Client: The target is a LysR family DNA-binding transcriptional regulator from Hyphomicrobiales.

Target sequence: MTVHFDLAALGMLVAVAETGGFTAASARLGRTQSAISVRIQDLESQLGHKLLERSRRGVTPTDAGERLIAHARRLLAVEREALADLAGDTPSGRLRIGIPDDYMDAYLRPLIARFAAEHPKVELEVRCDLSKRIEPALLAGEYDLAVVTQDPKKPMGEVLRREPMVWVAGRGHRPELQETLPLALFSEGCRARPRILAALSTAGKAHRLVFSCSHTSGVLSAVEAGFCVAAITESAIPPSLRRLGPAEDLPPLFELTVGLMMAPRPDLAARRFADALREEMSLLRLAA

Starting binder: SQNDDFNKFYKEAMPDVEEIARILQKFYDGKGDDDDIEKNLRILRALLRRVKRFLDNPDGIDEETKEDGKYLKEQIEWIIYWYEELQ

Here is the predicted structure of the unmutated complex.
Amino acid sequence: MTVHFDLAALGMLVAVAETGGFTAASARLGRTQSAISVRIQDLESQLGHKLLERSRRGVTPTDAGERLIAHARRLLAVEREALADLAGDTPSGRLRIGIPDDYMDAYLRPLIARFAAEHPKVELEVRCDLSKRIEPALLAGEYDLAVVTQDPKKPMGEVLRREPMVWVAGRGHRPELQETLPLALFSEGCRARPRILAALSTAGKAHRLVFSCSHTSGVLSAVEAGFCVAAITESAIPPSLRRLGPAEDLPPLFELTVGLMMAPRPDLAARRFADALREEMSLLRLAA
Amino acid sequence: SQNDDFNKFYKEAMPDVEEIARILQKFYDGKGDDDDIEKNLRILRALLRRVKRFLDNPDGIDEETKEDGKYLKEQIEWIIYWYEELQ
């Protein structure tokens, strides 16, 4: 079998599928609708399958079309990679990233696999630390980029997201009913910790610290075990925990401002990772 | 050229700024030497005056070099703020 795919035709097919119609695809590609239609029809004849269904309501892929589009996206990605390689536009080298532990799962986990697949020559070195340590360490040249909880008095970096704080407890447990609120906190130096304590004090809410950990997994485990309450970033709340609020006689909390910091003259790897991170923050906003 | 003059200043200043930022970590660890606070503030304020003078007279400086100057200025201002919080 000597059938060869026309990459331009595959690109047209994907564009029609993604935009939902020939008019929008025509605008996106800078080609006439008839030129796109002819190339897709030629592709359909060559393969012996209809790839699109046309109706008064729009254009959708057939079953064969959906299968081909999945392959087409991979083929077009390889074409882009080859062109980038020839242009010398391939991210490489070590990328040193600082990030607070509470943002690891919510922000980095979703993008790490995608980024590593797209940029296999980049070595990711991620270090968890407190924002107040990350900020001067980046300025000391120890990181290429960083995610931080901004100090509201002197914020650093580009705002990525405003992150609500939420009271949580373990399902099937009622530690919030204790006369003195049993509290879990992140370790000292975390920027949220003094603000959580201030919220409780301002409300006159009796509390005692019963658990402290520098790792999100430790705080979540203590809350899941049912002996304490914590204030956690909304994005870090697992399904195993329940949210608390005024009904449980807990004060209102606050938002943290999440910032992106970059070393000067960032190389291509740093720029691509920053873009991936901005995109991921945009997706989290939609899901919330 | 002014571009060359700034690039020379930048190369000379950056190791000092980076080291002063690194020393701040010692204060967060409870291991800082209080004599370093006033010494490092003096150095940073002198560097800040020099970078500000450069940015006030930008003729003959390319856009990338201007961006370096703005970054260095902000860097020094943030480190000064953190050192002042230690006092």

Consultant: All structures and effects on binding discussed here are computed estimates, with no experimental test behind them.

Client: The first round makes the binder substitution Trp78Lys. What happens?

Consultant: Trp78 lies against the target's Leu139, Lys154 and Met156. Predicted binding is greatly reduced, so the starting design remains the reference, meaning the best design so far. No reliable pose emerges. Lysine probably cannot replace the broad nonpolar ring, and its charge may repel target Lys154.

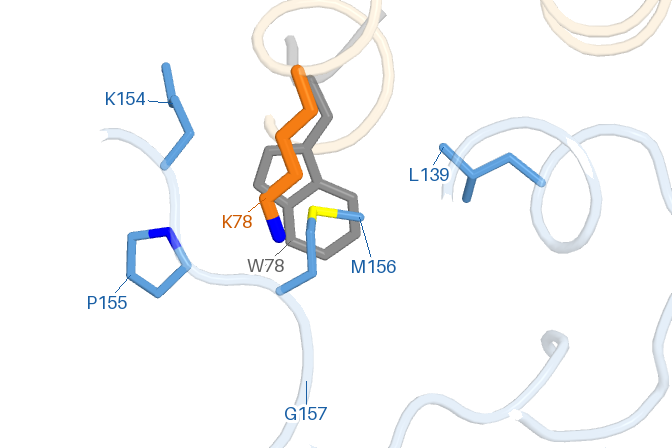
Trp78Lys near target Leu139, Lys154 and Met156, with the old side chain gray, the new one orange and target residues blue. The close-ups each come from a single predicted structure, whose polar contacts are dashed; the text goes by what most predictions agree on, which may be fewer bonds.

Client: What about Tyr10Ile?

Consultant: Tyr10 only grazes the target's Pro264. The variant is predicted to bind more tightly and becomes the reference. Ile10 has no lasting contact with the target, and binder Ala21 loses its packing against target Leu139, so the contacts do not explain the gain.

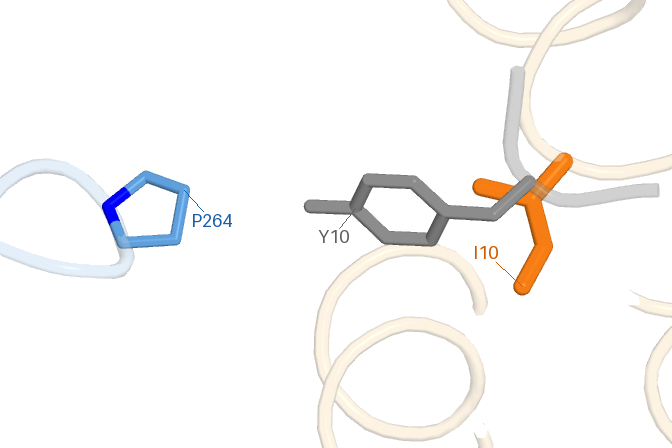
Tyr10Ile beside target Pro264.

Client: How does Glu18Val fare?

Consultant: Glu18 rests on the target's Ala140. Predicted binding is essentially unchanged, and the reference keeps glutamate. Valine touches the same alanine, while binder Tyr81 picks up a contact with target Asp151. The negative charge at position 18 appears dispensable.

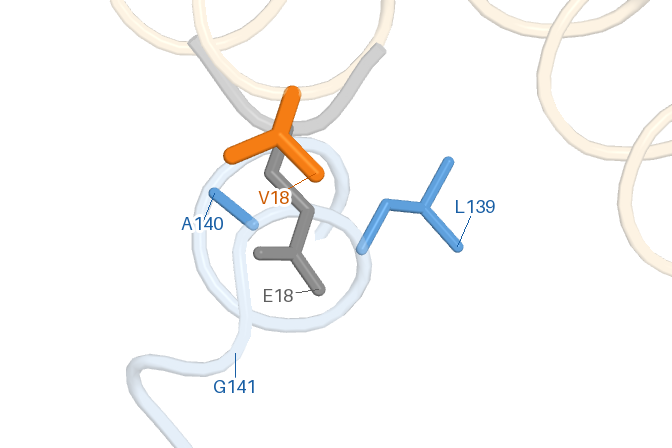
Glu18Val with target Leu139, Ala140 and Gly141.

Client: And Gln25Arg?

Consultant: Gln25 packs against the target's Arg133 and hydrogen-bonds to both its backbone and its side chain. The result is a predicted loss, so glutamine stays. Arg25 forms a salt bridge with target Glu142 instead, and binder Trp78 loses contact with target Leu139. The new charge pair apparently fails to make up for what is given up.

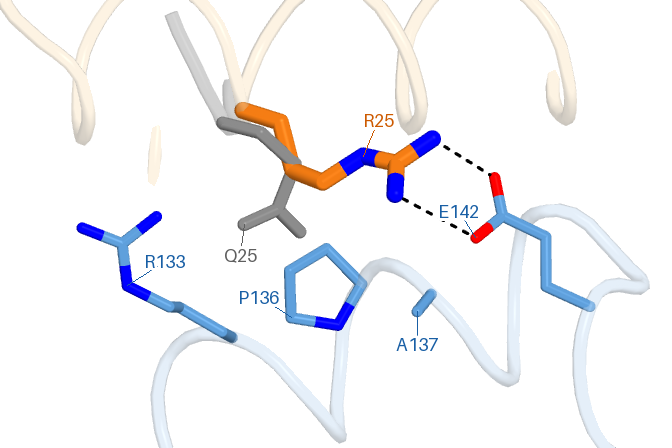
Gln25Arg among target Arg133, Pro136 and Glu142.

Client: What does Trp82Glu do?

Consultant: Trp82 covers the target's Glu135, Pro136, Leu139 and Met156. The substitution is predicted to be severely damaging and is dropped. The binder can no longer be placed with confidence. Glutamate likely leaves a largely nonpolar patch uncovered while bringing a like charge toward target Glu135.

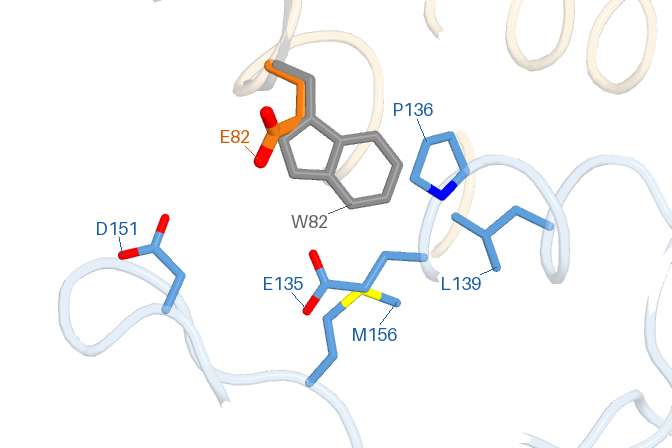
Trp82Glu, overlaid on the earlier design's pose, with target Glu135, Pro136, Leu139 and Met156.

Client: How does the round with Gln75Arg go?

Consultant: Gln75 sits against the target's Leu139 and hydrogen-bonds to its backbone. This variant is predicted to bind far more weakly, and the reference stands. Its pose is too uncertain to assign contacts. A neutral amide may fit this spot in a way that the longer, charged arginine cannot.

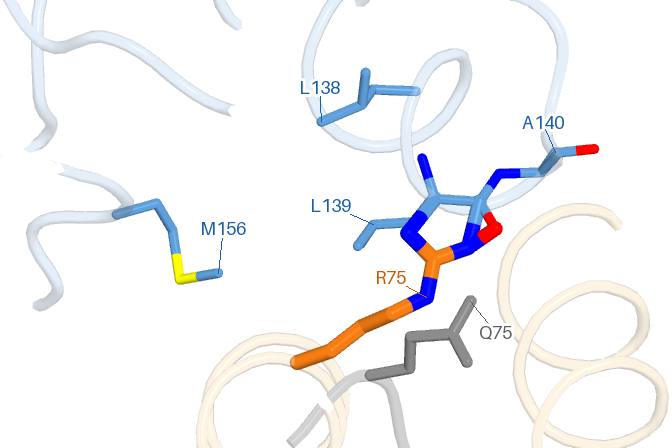
Gln75Arg near target Leu138, Leu139 and Ala140.

Client: What comes of Gln25Trp?

Consultant: In the reference, Gln25 holds the target's Arg133 through packing and hydrogen bonds. There is a large predicted loss, and the substitution is set aside. No dependable arrangement of the complex appears. Tryptophan is bulky and lacks the amide's ability to both donate and accept hydrogen bonds, which plausibly matters here.

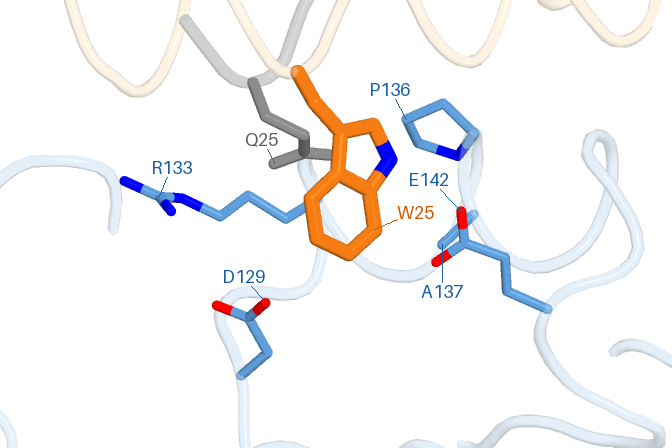
Gln25Trp with target Arg133, Pro136, Ala137 and Glu142.

Client: And Trp82Gln?

Consultant: Trp82 again starts out on the patch around target Pro136, Leu139 and Met156. Predicted binding is sharply reduced, so tryptophan stays. The pose is once more unreliable. Since neutral glutamine suffers as glutamate does, the missing aromatic surface is a likelier cause than charge alone.

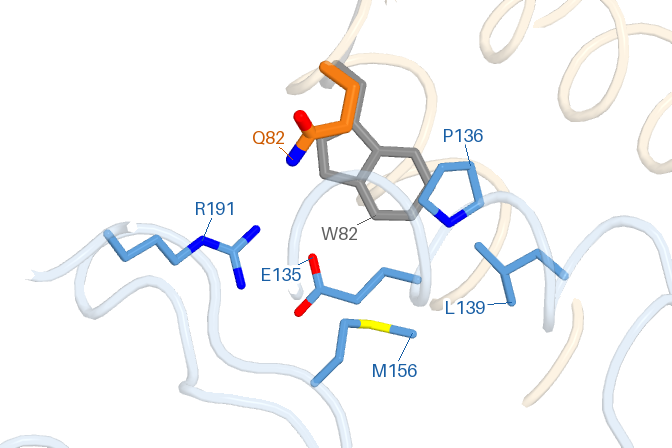
Trp82Gln near target Glu135, Pro136, Leu139 and Met156.

Client: What is the prediction for Glu18Arg?

Consultant: Glu18 contacts the target's Ala140. The substitution is predicted to be advantageous and joins Ile10 in the reference. Arg18 leans on the same alanine, with no new salt bridge. A positive charge might suit the neighborhood of target Glu142, but the contacts do not establish that.

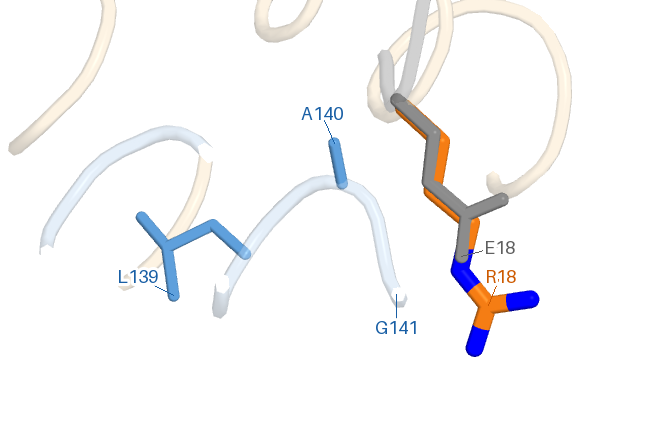
Glu18Arg beside target Leu139, Ala140 and Gly141.

Client: How about Tyr71Thr?

Consultant: Tyr71 lies against the target's Pro264. Predicted binding is improved, and Thr71 is carried forward. Threonine keeps the proline contact, so a large ring seems unnecessary. A smaller side chain may accommodate this target loop more easily, though the contacts alone give no reason for the gain.

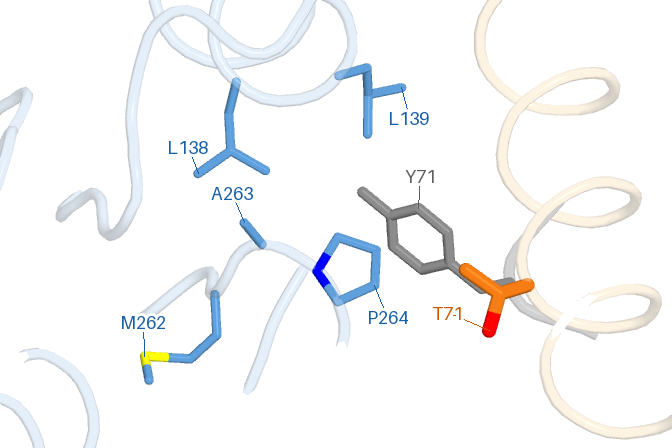
Tyr71Thr with target Met262, Ala263 and Pro264.

Client: What happens with Arg22Lys?

Consultant: In the current reference, Arg22 just brushes the target's Ala140 and Glu142. The variant is predicted to bind more weakly, so arginine is retained. Lys22 settles against target Ala140. With the charge preserved, arginine's reach toward Glu142 may be the difference, but such faint contacts are thin evidence.

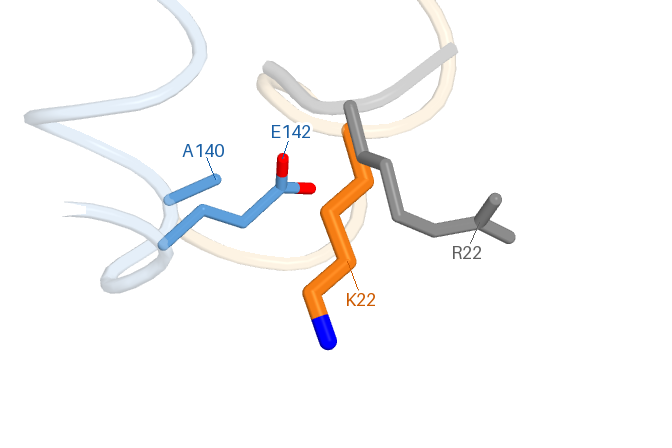
Arg22Lys near target Ala140 and Glu142.

Client: And the round with Asp29Ser?

Consultant: Asp29 forms a salt bridge with the target's Arg133. The predicted loss is large, and the reference is kept. Ser29 makes no persistent contact, although binder Tyr28 gains packing against target Pro136. Losing the charge pair is the likely cost.

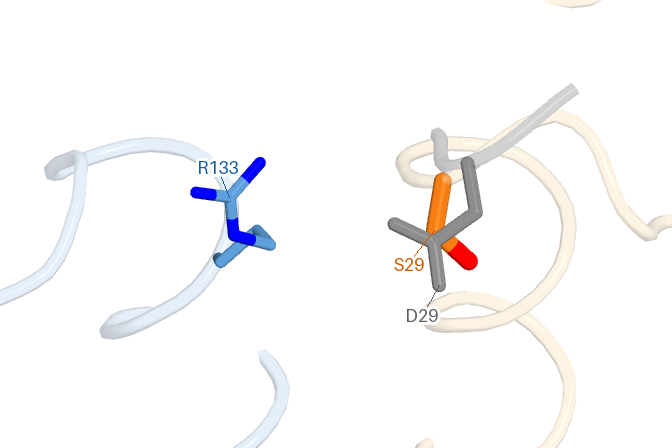
Asp29Ser beside target Arg133.

Client: What does Gln25Trp do now that Arg18 and Thr71 are present?

Consultant: Gln25 still packs against and hydrogen-bonds to the target's Arg133. The substitution is again predicted to be highly damaging and is not kept. Trp25 rests on target Pro136 in a shifted pose. Binder Asn7, Ile10 and Lys11 reach target Arg265, but binder Leu24 leaves target Pro136, and binder Tyr28 leaves target Lys132 and Arg133. The large ring seems to displace this end of the helix.

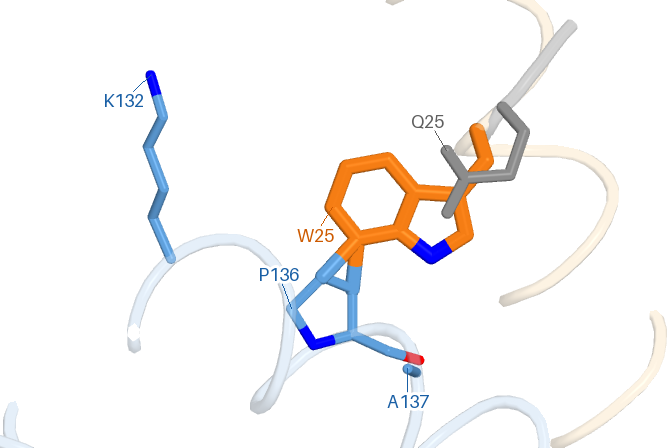
Gln25Trp, with the old binder overlaid on the new pose, near target Lys132, Pro136 and Ala137.

Client: How does Asp29Asn compare with the reference?

Consultant: Asp29 is paired with the target's Arg133. Predicted binding is reduced, and aspartate stays. Asn29 finds no stable partner, and the binder shifts. Its Asn7 and Ile10 meet target Arg265 and its Met14 meets target Pro264, while its Leu24 leaves target Pro136 and its Gln25 loses packing and the backbone hydrogen bond at target Arg133. Asparagine nearly matches aspartate in shape, so this result and the serine one both point to charge.

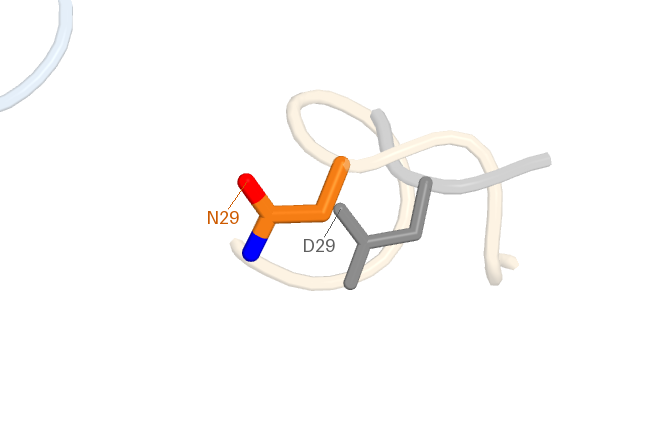
Asp29Asn, with the old binder overlaid on the new pose and no target residue near enough to draw.

Client: What about Lys11Asp?

Consultant: Lys11 has no consistent contact with the target. There is a predicted gain, and this variant becomes the reference. Asp11 forms a salt bridge with target Arg265, and the pose shifts, with binder Asn7 packing against and hydrogen-bonding to that arginine. Binder Leu24 loses target Pro136, and binder Gln25 loses its packing and backbone hydrogen bond at target Arg133. Similar shifts accompany predicted losses in the previous two rounds, so the new charge pair probably matters more than the movement.

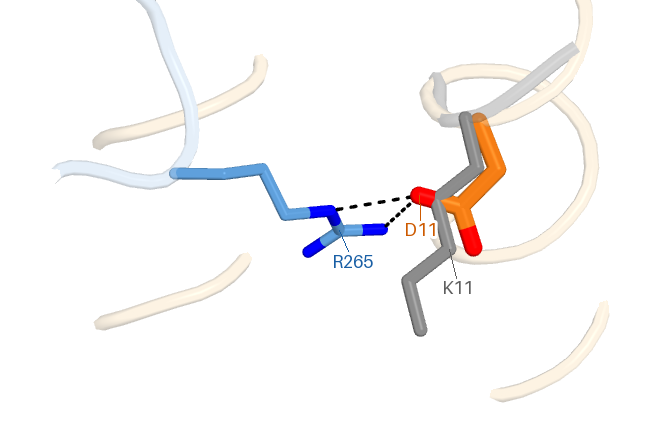
Lys11Asp, with the old binder overlaid on the new pose, beside target Arg265.

Client: Which design comes out best overall?

Consultant: The one carrying Tyr10Ile+Lys11Asp+Glu18Arg+Tyr71Thr. It is predicted to bind far more tightly than the start, with a confidently modeled interface.

Its sequence: SQNDDFNKFIDEAMPDVREIARILQKFYDGKGDDDDIEKNLRILRALLRRVKRFLDNPDGIDEETKEDGKTLKEQIEWIIYWYEELQ

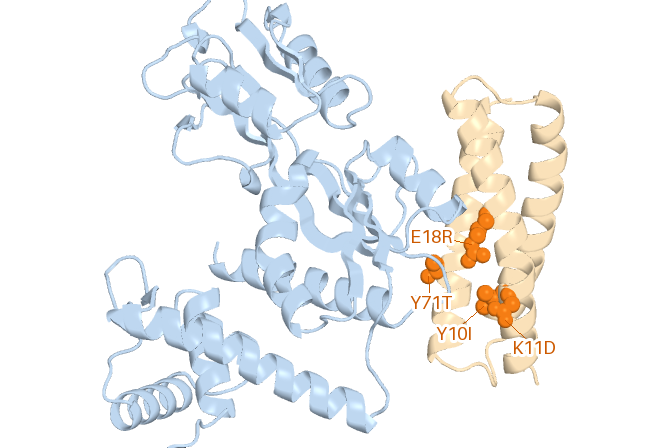
The whole final complex, with the target pale blue, the binder pale orange and side chains that differ from the start as orange spheres.

Client: So what does this target want from a binder?

Consultant: The predictions favor acidic partners for two target arginines: binder Asp29 for Arg133, and binder Asp11 and Asp68 for Arg265, supported by Asn7. They also favor nonpolar cover over target Pro136, Leu139 and Met156, led by binder Trp78. Binder Trp82 resists both polar replacements in an earlier pose, though it is not among the final design's contacts.

On the binder, glutamine is preferred at 25 and 75, where it ends up hydrogen-bonding to target Glu142 and the backbone of target Met262, respectively. Arginine is favored at 18 and 22, beside target Ala140. Isoleucine at 10 and threonine at 71 fare better than tyrosine near the target's Pro264 loop.

The predictions argue against polar replacements for the two interface tryptophans, bulkier side chains at 25 or 75, and removing the negative charge at 29.